Mutating a minibinder against a Ligilactobacillus MarR family regulator

The target is a putative MarR family transcriptional regulator from Ligilactobacillus, or possibly one domain of it: MLDYSLNMSIDLTWFKCNMLYSRWAAKNGMGYPEMMVLYGLYAFKCSSQKEIAEHCGIVKQTVNTVVHDLEKHGLIEMTPSKTDKRSRIISLTDAGQAYAMEKIGPLLDTEKQICHQIGSDRISSAVETLDLFNVLFERNLNEV

The starting binder is an 84-residue miniprotein: EAWELEGENSVAAYALDRRVNAIEYLYLDGPEPFTEEKFEEELRRAFRDFLDLEGDDAGDEERERIIRRNIRRVRRLARRRRAR

Structure prediction before any mutation:
Amino acid sequence: MLDYSLNMSIDLTWFKCNMLYSRWAAKNGMGYPEMMVLYGLYAFKCSSQKEIAEHCGIVKQTVNTVVHDLEKHGLIEMTPSKTDKRSRIISLTDAGQAYAMEKIGPLLDTEKQICHQIGSDRISSAVETLDLFNVLFERNLNEV
Amino acid sequence: EAWELEGENSVAAYALDRRVNAIEYLYLDGPEPFTEEKFEEELRRAFRDFLDLEGDDAGDEERERIIRRNIRRVRRLARRRRAR
Repeated sequence: MLDYSLNMSIDLTWFKCNMLYSRWAAKNGMGYPEMMVLYGLYAFKCSSQKEIAEHCGIVKQTVNTVVHDLEKHGLIEMTPSKTDKRSRIISLTDAGQAYAMEKIGPLLDTEKQICHQIGSDRISSAVETLDLFNVLFERNLNEV
Repeated sequence: EAWELEGENSVAAYALDRRVNAIEYLYLDGPEPFTEEKFEEELRRAFRDFLDLEGDDAGDEERERIIRRNIRRVRRLARRRRAR
């Protein structure tokens, strides 16, 4: 028998949210990794593969694959970093900016509408709770 | 609550600020408060991860100095909150 304890309720909610984002990507003609890399570049203004991997929760190897595909299609460009010669600065081209606005813009609008309907107090409380969860979970990963 | 970061607000700086705030809550207000040792361990991890993400080529000694300086600042602010 399934026992829906408090911790499993957190898991069920988080897994459902992740699946809904995957369904959004598919409905809009994207793979989930592509959508998240574009989100990092367009919304978060990330400029490196490390930043995208960290802030979008996509492993570096997958980020690298998507980034090179976007470069091949002229949607991004990469230049050497002046502060770290081993890394590349990633930026959207004019075509890439237009593409990201078309694909990610509606997602951002939807997120804003949902947050507005729920209200800032409840959203802030949920974010703070997940921040605490993440600190404690990461500590457990590092200790065991 | 504010800690000293220079330059533009970035997603990395915003994420670090939220992470530090969470660590402070777990030290000051959590139902099972962090010990001083746990508090320092998590702050050190947070600042190290931030510096790693920036990818600067500062030497190990300078990175350690930056980490210690920021930990001291956070500890000072936390002590003021506890004392009131």

The site has two main parts. One is a helical stretch of the target where the nonpolar Leu132, Val135 and Leu136 lie among the charged Asp131, Glu138 and Arg139. The other takes in Phe44, Lys50, Glu51, Glu54 and His55, and the target's loop bearing Thr83 and Asp84 is also within the binder's reach. The binder meets this surface chiefly with its first two helices.

Every structure and binding effect here is computed, and none of these binders has been made or tested. Each round mutates the best design so far, the incumbent, and is judged against it.

Round 1. Together, A15L and D52R are predicted to make the binder bind the target far worse. Beforehand, Ala15 in the binder's first helix grazes the target's His55, and Asp52 in the second makes a backbone hydrogen bond to the target's Lys50. The variant cannot be placed reliably. Leucine may crowd the interface, or arginine may be repelled by the lysine, but the two effects cannot be separated.

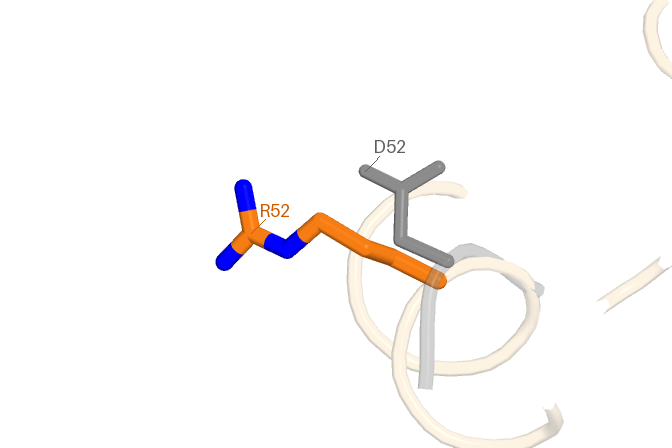
D52R, with the variant laid onto the earlier pose and no target residue near enough to draw; close-ups show the old side chain in gray, the new in orange and target residues in blue. Throughout, dashed lines are the polar contacts of just the one model drawn; the text follows the consensus of the predictions, so the two can differ.

Round 2. As far as predicted binding goes, R18K is severely detrimental. Arg18, in the binder's first helix, lies against the target's Asp131 and forms a salt bridge with it. Lysine keeps the charge, yet no convincing complex emerges. This suggests that arginine's reach, or the geometry of its flat guanidinium group, matters as well.

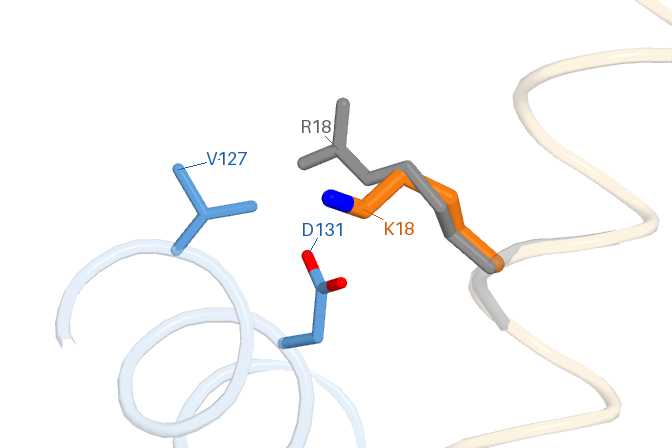
R18K laid onto the earlier pose, with the target's Val127 and Asp131.

Round 3. With R18L, modelled binding suffers badly. Leucine offers a nonpolar surface but nothing to pair with the target's Asp131, and again the binder's placement is uncertain. Losing the salt bridge is a plausible cause.

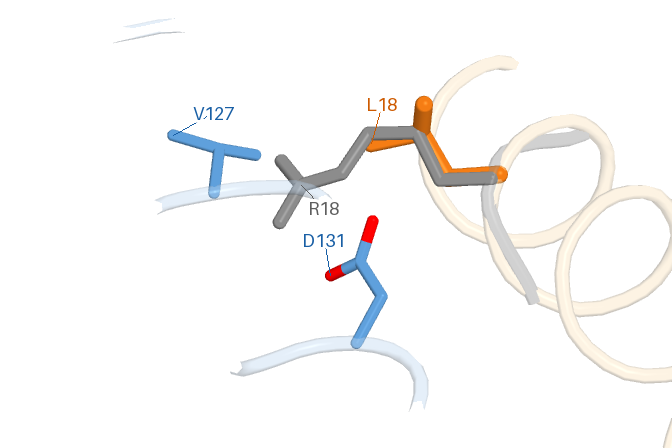
R18L laid onto the earlier pose, beside the target's Val127 and Asp131.

Round 4. The L26Y variant is expected to bind much less strongly. Leu26, in the binder's first helix, nestles against the target's Leu132, Val135 and Leu136, while the tyrosine version finds no dependable binding mode. A long, rigid ring with a polar tip probably fits poorly in this aliphatic patch.

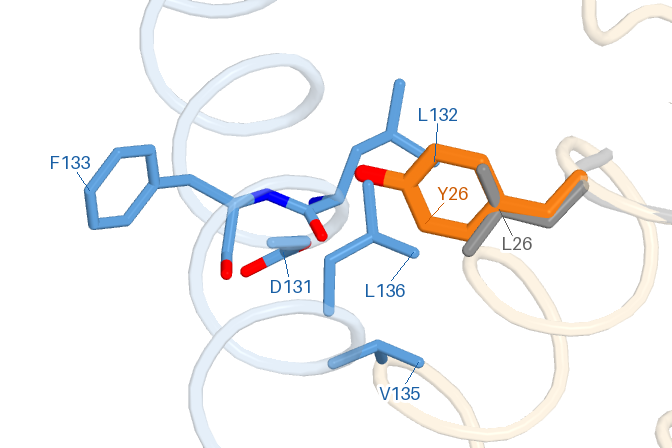
L26Y laid onto the earlier pose, with the target's Asp131, Leu132, Phe133, Val135 and Leu136.

Round 5. With K38Q in place, the binder outperforms the incumbent in the prediction. Position 38, in the binder's second helix, rests on the target's Arg139 both before and after. The likely benefit is electrostatic, since glutamine keeps the packing without holding a positive charge beside the arginine. K38Q is carried forward.

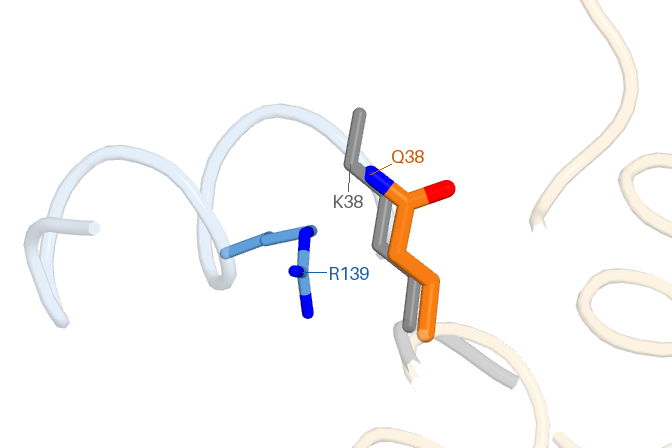
K38Q next to the target's Arg139.

Round 6. E42V is predicted to make binding far worse. Glu42, a turn further along the binder's second helix, both packs against the target's Arg139 and forms a salt bridge with it. Valine keeps only the packing. The binder's Arg45 is no longer close to Arg139, but that relief from like charge apparently cannot make up for the missing bridge.

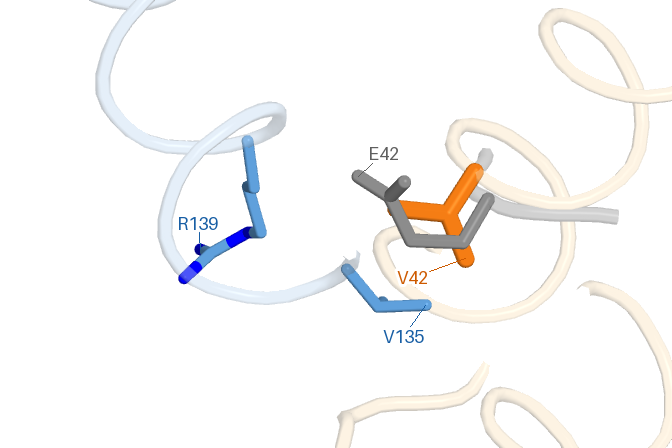
E42V with the target's Val135 and Arg139.

Round 7. For computed binding, A22I is highly detrimental. The methyl group of Ala22, in the binder's first helix, sits against the target's Asp131 and Leu132. With isoleucine there is no trustworthy model of the complex. I read this as a tight spot, where a branched side chain would push the helices apart.

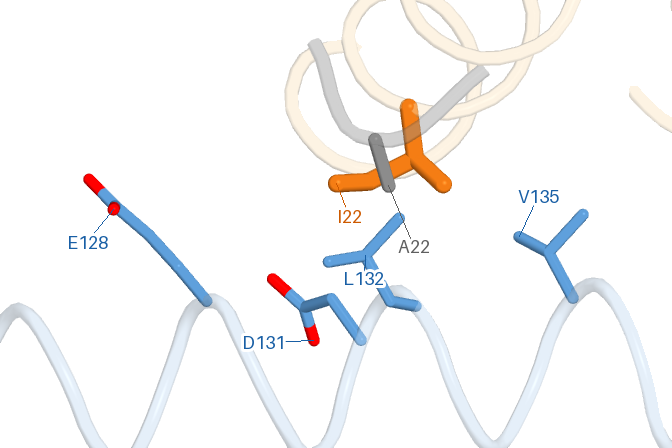
A22I among the target's Glu128, Asp131, Leu132 and Val135.

Round 8. With A12S, predicted binding improves. Ala12, in the binder's first helix, only brushes the target's His55, whereas serine hydrogen-bonds to both His55 and Glu51. The hydroxyl seems to supply a partner for these polar groups while adding very little bulk. A12S joins K38Q in the incumbent.

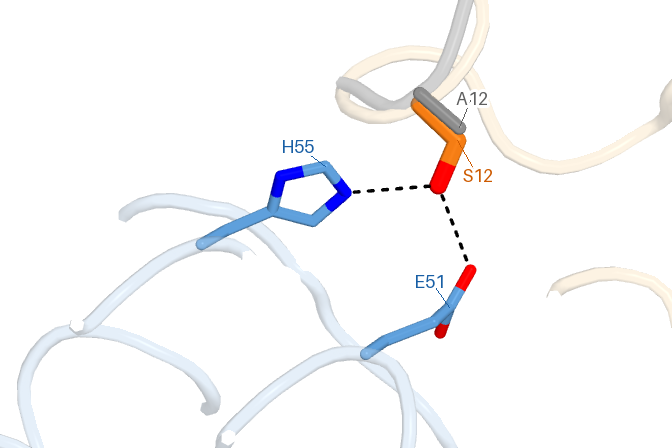
A12S with the target's Glu51 and His55.

Round 9. The W3F variant is expected to bind about as strongly as the incumbent. Position 3 lies in a loop near the binder's N terminus, and neither ring makes lasting contact with the target, so the interface has little to gain or lose. Trp3 stays.

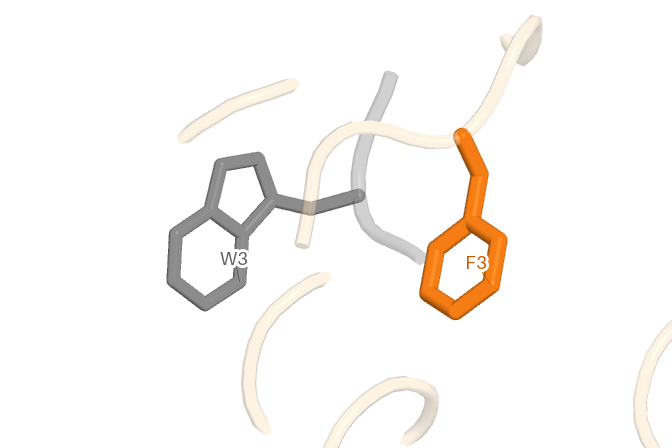
W3F, with no target residue near enough to draw.

Round 10. Carrying D57S, the binder roughly matches the incumbent in the model. Asp57, in a binder loop, sits near the like-charged Asp84 of the target. Serine removes that pairing and lightly touches the target's Thr83. The repulsion may cost little between loops that can shift, and the mutation is not kept.

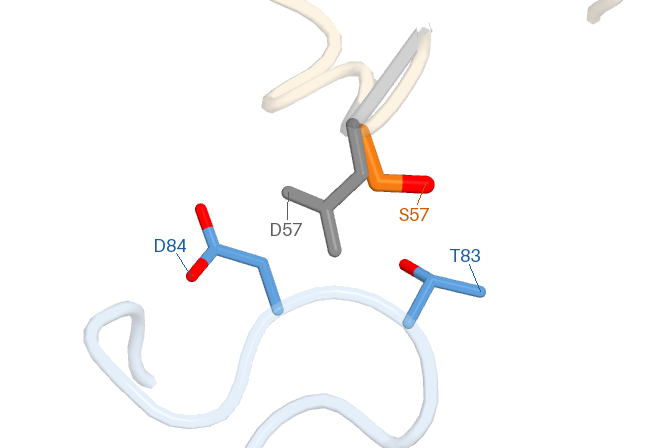
D57S near the target's Thr83 and Asp84.

Round 11. D52Y makes no real difference to predicted binding. The binder's backbone hydrogen bond to the target's Lys50 survives, and tyrosine adds packing on that lysine and a hydrogen bond to the target's Lys60. The contacts do not explain why these additions bring no gain. Asp52 remains, although the position evidently has room for a ring.

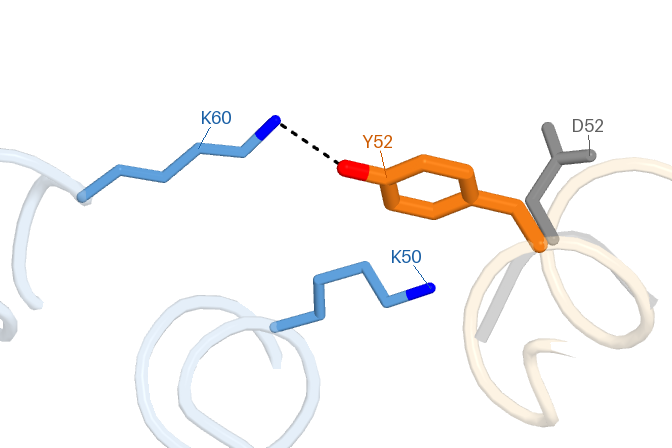
D52Y with the target's Lys50 and Lys60.

Round 12. Where modelled binding is concerned, R18W is very detrimental. Tryptophan gives up the salt bridge to the target's Asp131 and lies on Val127 and Glu128 instead. Elsewhere, the binder's Arg45 gains packing on the target's Glu138, and the binder's Gly55 and Asp57 engage the target's Thr83. None of this appears to replace what arginine does at position 18.

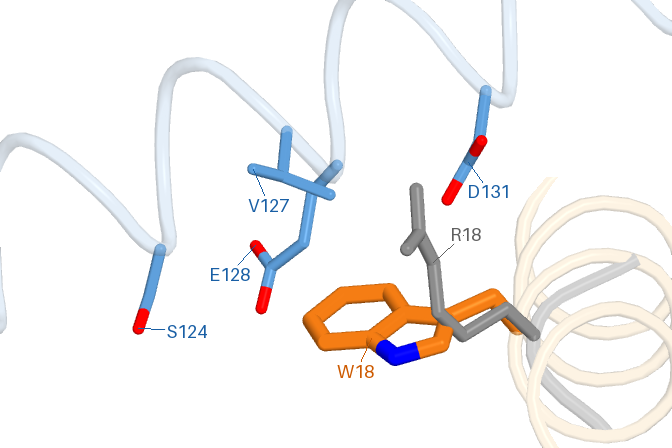
R18W with the target's Ser124, Val127, Glu128 and Asp131.

Round 13. With L53W, computed binding is essentially unaffected. Leu53, in the binder's second helix, leans on the target's Lys50 and Glu54, while tryptophan shifts to Glu54 and His55. The extra contacts seen in round 12 at the binder's Arg45, Gly55 and Asp57 reappear, again with no net benefit. This looks like an even exchange of packing surfaces, and Leu53 stays.

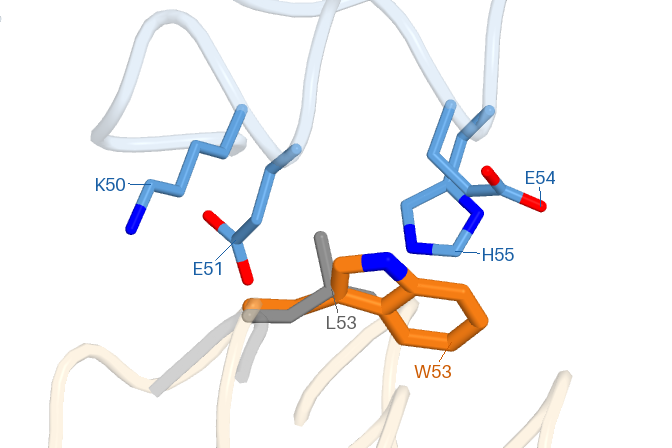
L53W against the target's Lys50, Glu51, Glu54 and His55.

Round 14. The variant with E41N and L53D is expected to bind less strongly. In the binder's second helix, Glu41 has a salt bridge to the target's Arg139, whereas asparagine makes no stable contact. The binder's Glu42 loses its bridge too, and its Arg45 no longer lies near Arg139. Asp53 replaces leucine's packing with a negative charge beside the target's Glu54. Either mutation could account for the decline.

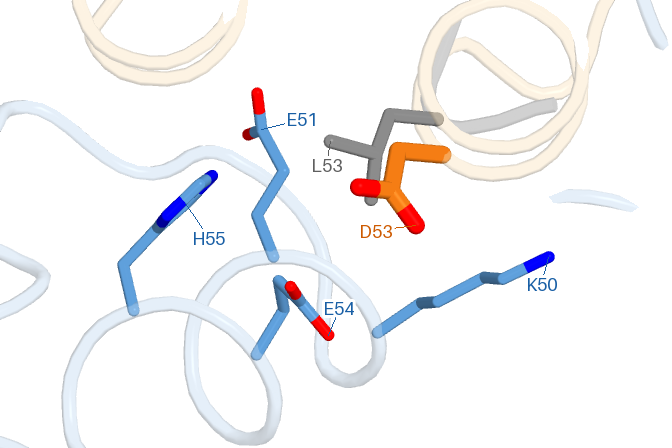
L53D with the target's Lys50, Glu51, Glu54 and His55.

Round 15. With E24I and Q38V in place, the binder is predicted to outperform the incumbent. Position 24, in the binder's first helix, has no consistent target contact as either residue. Val38 packs on the target's Arg139 as glutamine did, while the binder's Phe34 loses a contact with that arginine. Valine, also uncharged, may suit the aliphatic stem of Arg139, or isoleucine may help the binder's own fold, but the contacts do not settle it. Both mutations are carried forward.

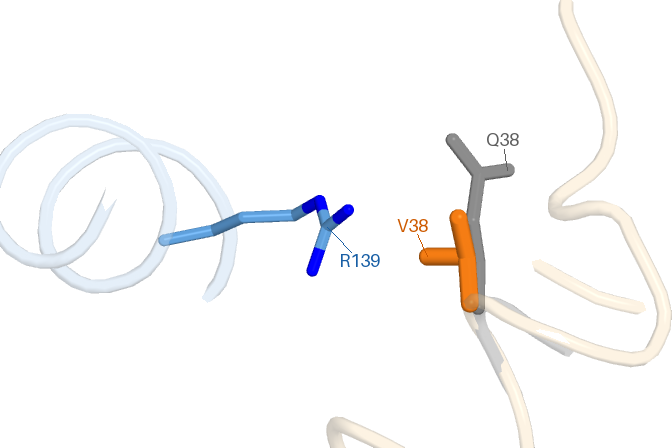
Q38V beside the target's Arg139.

Round 16. D57H leaves the binder's expected affinity about where it was. The loop aspartate only skims the target's Thr83. Histidine packs on Thr83 and Asp84, and hydrogen-bonds to the backbone of the former and to the latter. As in round 10, this edge of the site seems to contribute little, so Asp57 is retained.

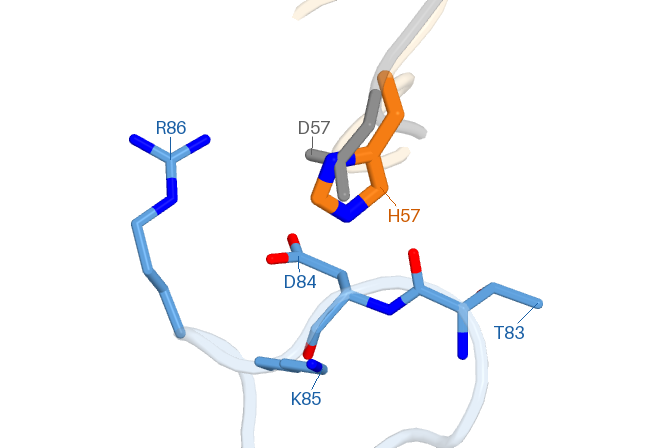
D57H with the target's Thr83, Asp84, Lys85 and Arg86.

Round 17. In the prediction, the pair R45P and L53Y is strongly detrimental. The binder's Arg45 packs on the target's Asn142, though close to the like-charged Arg139, and proline loses touch with both. Tyr53 keeps leucine's packing on the target's Lys50 and Glu54, adds Glu51 and hydrogen-bonds to Glu54. Meanwhile the binder's Phe34 comes off the target's Val135 and Leu136, and its Val38 comes off Arg139. I suspect proline distorts the second helix, particularly as position 53 tolerates tryptophan, but neither mutation is tried alone.

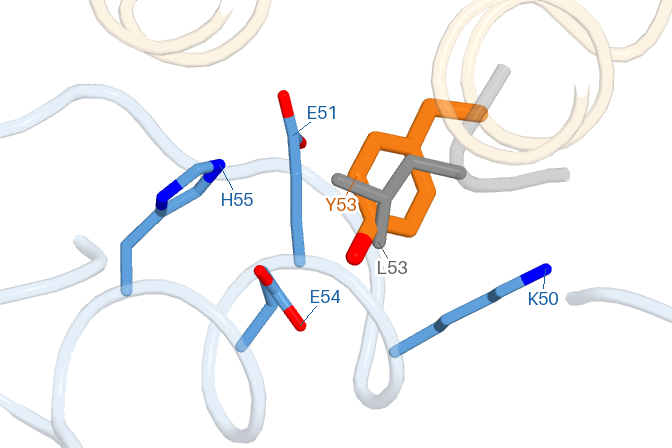
L53Y with the target's Lys50, Glu51, Glu54 and His55.

Round 18. With S12E and R18F, modelled binding suffers greatly. The mutations remove the serine that hydrogen-bonds to the target's Glu51 and His55 and the arginine that pairs with its Asp131, and the complex can no longer be modelled with assurance. Glutamate might be repelled by Glu51, but the earlier substitutions at position 18 suggest that losing arginine could suffice.

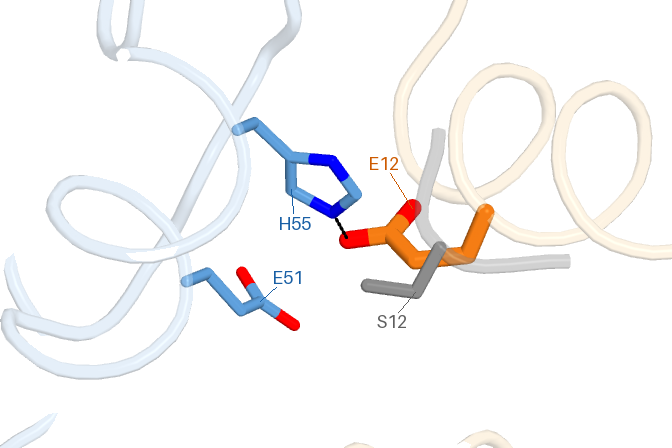
S12E near the target's Glu51 and His55.

Round 19. The R19Y variant is expected to bind less strongly. Arg19, in the binder's first helix, forms a salt bridge with the target's Glu138. Tyrosine hydrogen-bonds to Glu138 and to the backbone of Asn134, and packs on Asn134 and Val135. The charge pair is apparently worth more than these neutral contacts, and the incumbent stands.

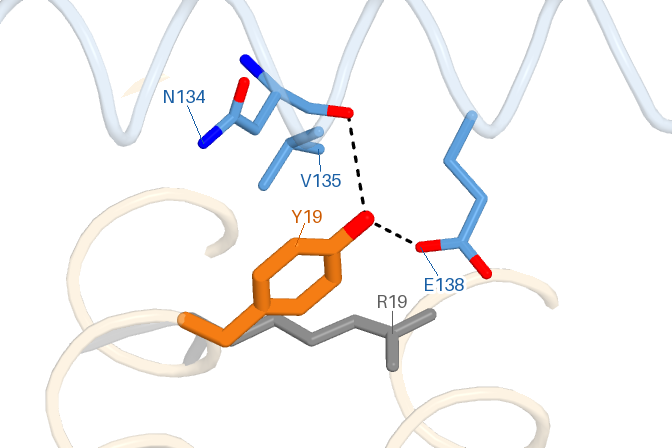
R19Y with the target's Asn134, Val135 and Glu138.

The best design overall is the one from round 15, which differs from the start by A12S, E24I and K38V, the last by way of glutamine. It is predicted to bind far better than the starting design, with a confidently modelled interface.

Its sequence is: EAWELEGENSVSAYALDRRVNAIIYLYLDGPEPFTEEVFEEELRRAFRDFLDLEGDDAGDEERERIIRRNIRRVRRLARRRRAR

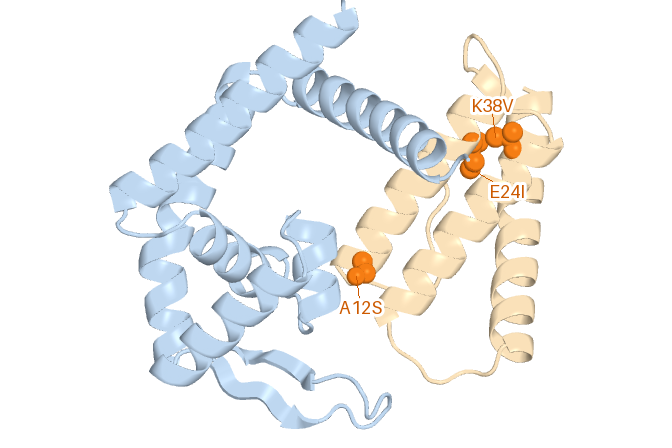
The final complex, with the target in pale blue, the binder in pale orange and the side chains that differ from the start as orange spheres.

For this target, the predictions favor a closely fitted nonpolar core bordered by complementary charges. The binder's Ala22, Ile23, Tyr25, Leu26 and Phe34 cover the target's Leu132, Val135 and Leu136. Position 22 appears to need a small side chain, and position 26 prefers leucine to tyrosine. Around that core, the models favor arginine at binder position 18 for the target's Asp131, with even lysine a poor substitute, and arginine at 19 for its Glu138. The target's Arg139 is best served by an uncharged neighbor at binder position 38 and glutamate at 42, and possibly at 41, which is only changed as part of a pair.

On the other part of the site, the predictions favor a small hydrogen-bonding serine at binder position 12, facing the target's Glu51 and His55. Binder position 53 accepts leucine or tryptophan, while the single mutations tried at 3, 52 and 57 change little, even when they add contacts. They argue against enlarging the core residues at 22 and 26, trading salt bridges for packing, and putting a positive charge at 38. More tentatively, they also discourage proline in the second helix and acidic side chains at 12 or 53, beside the target's glutamates.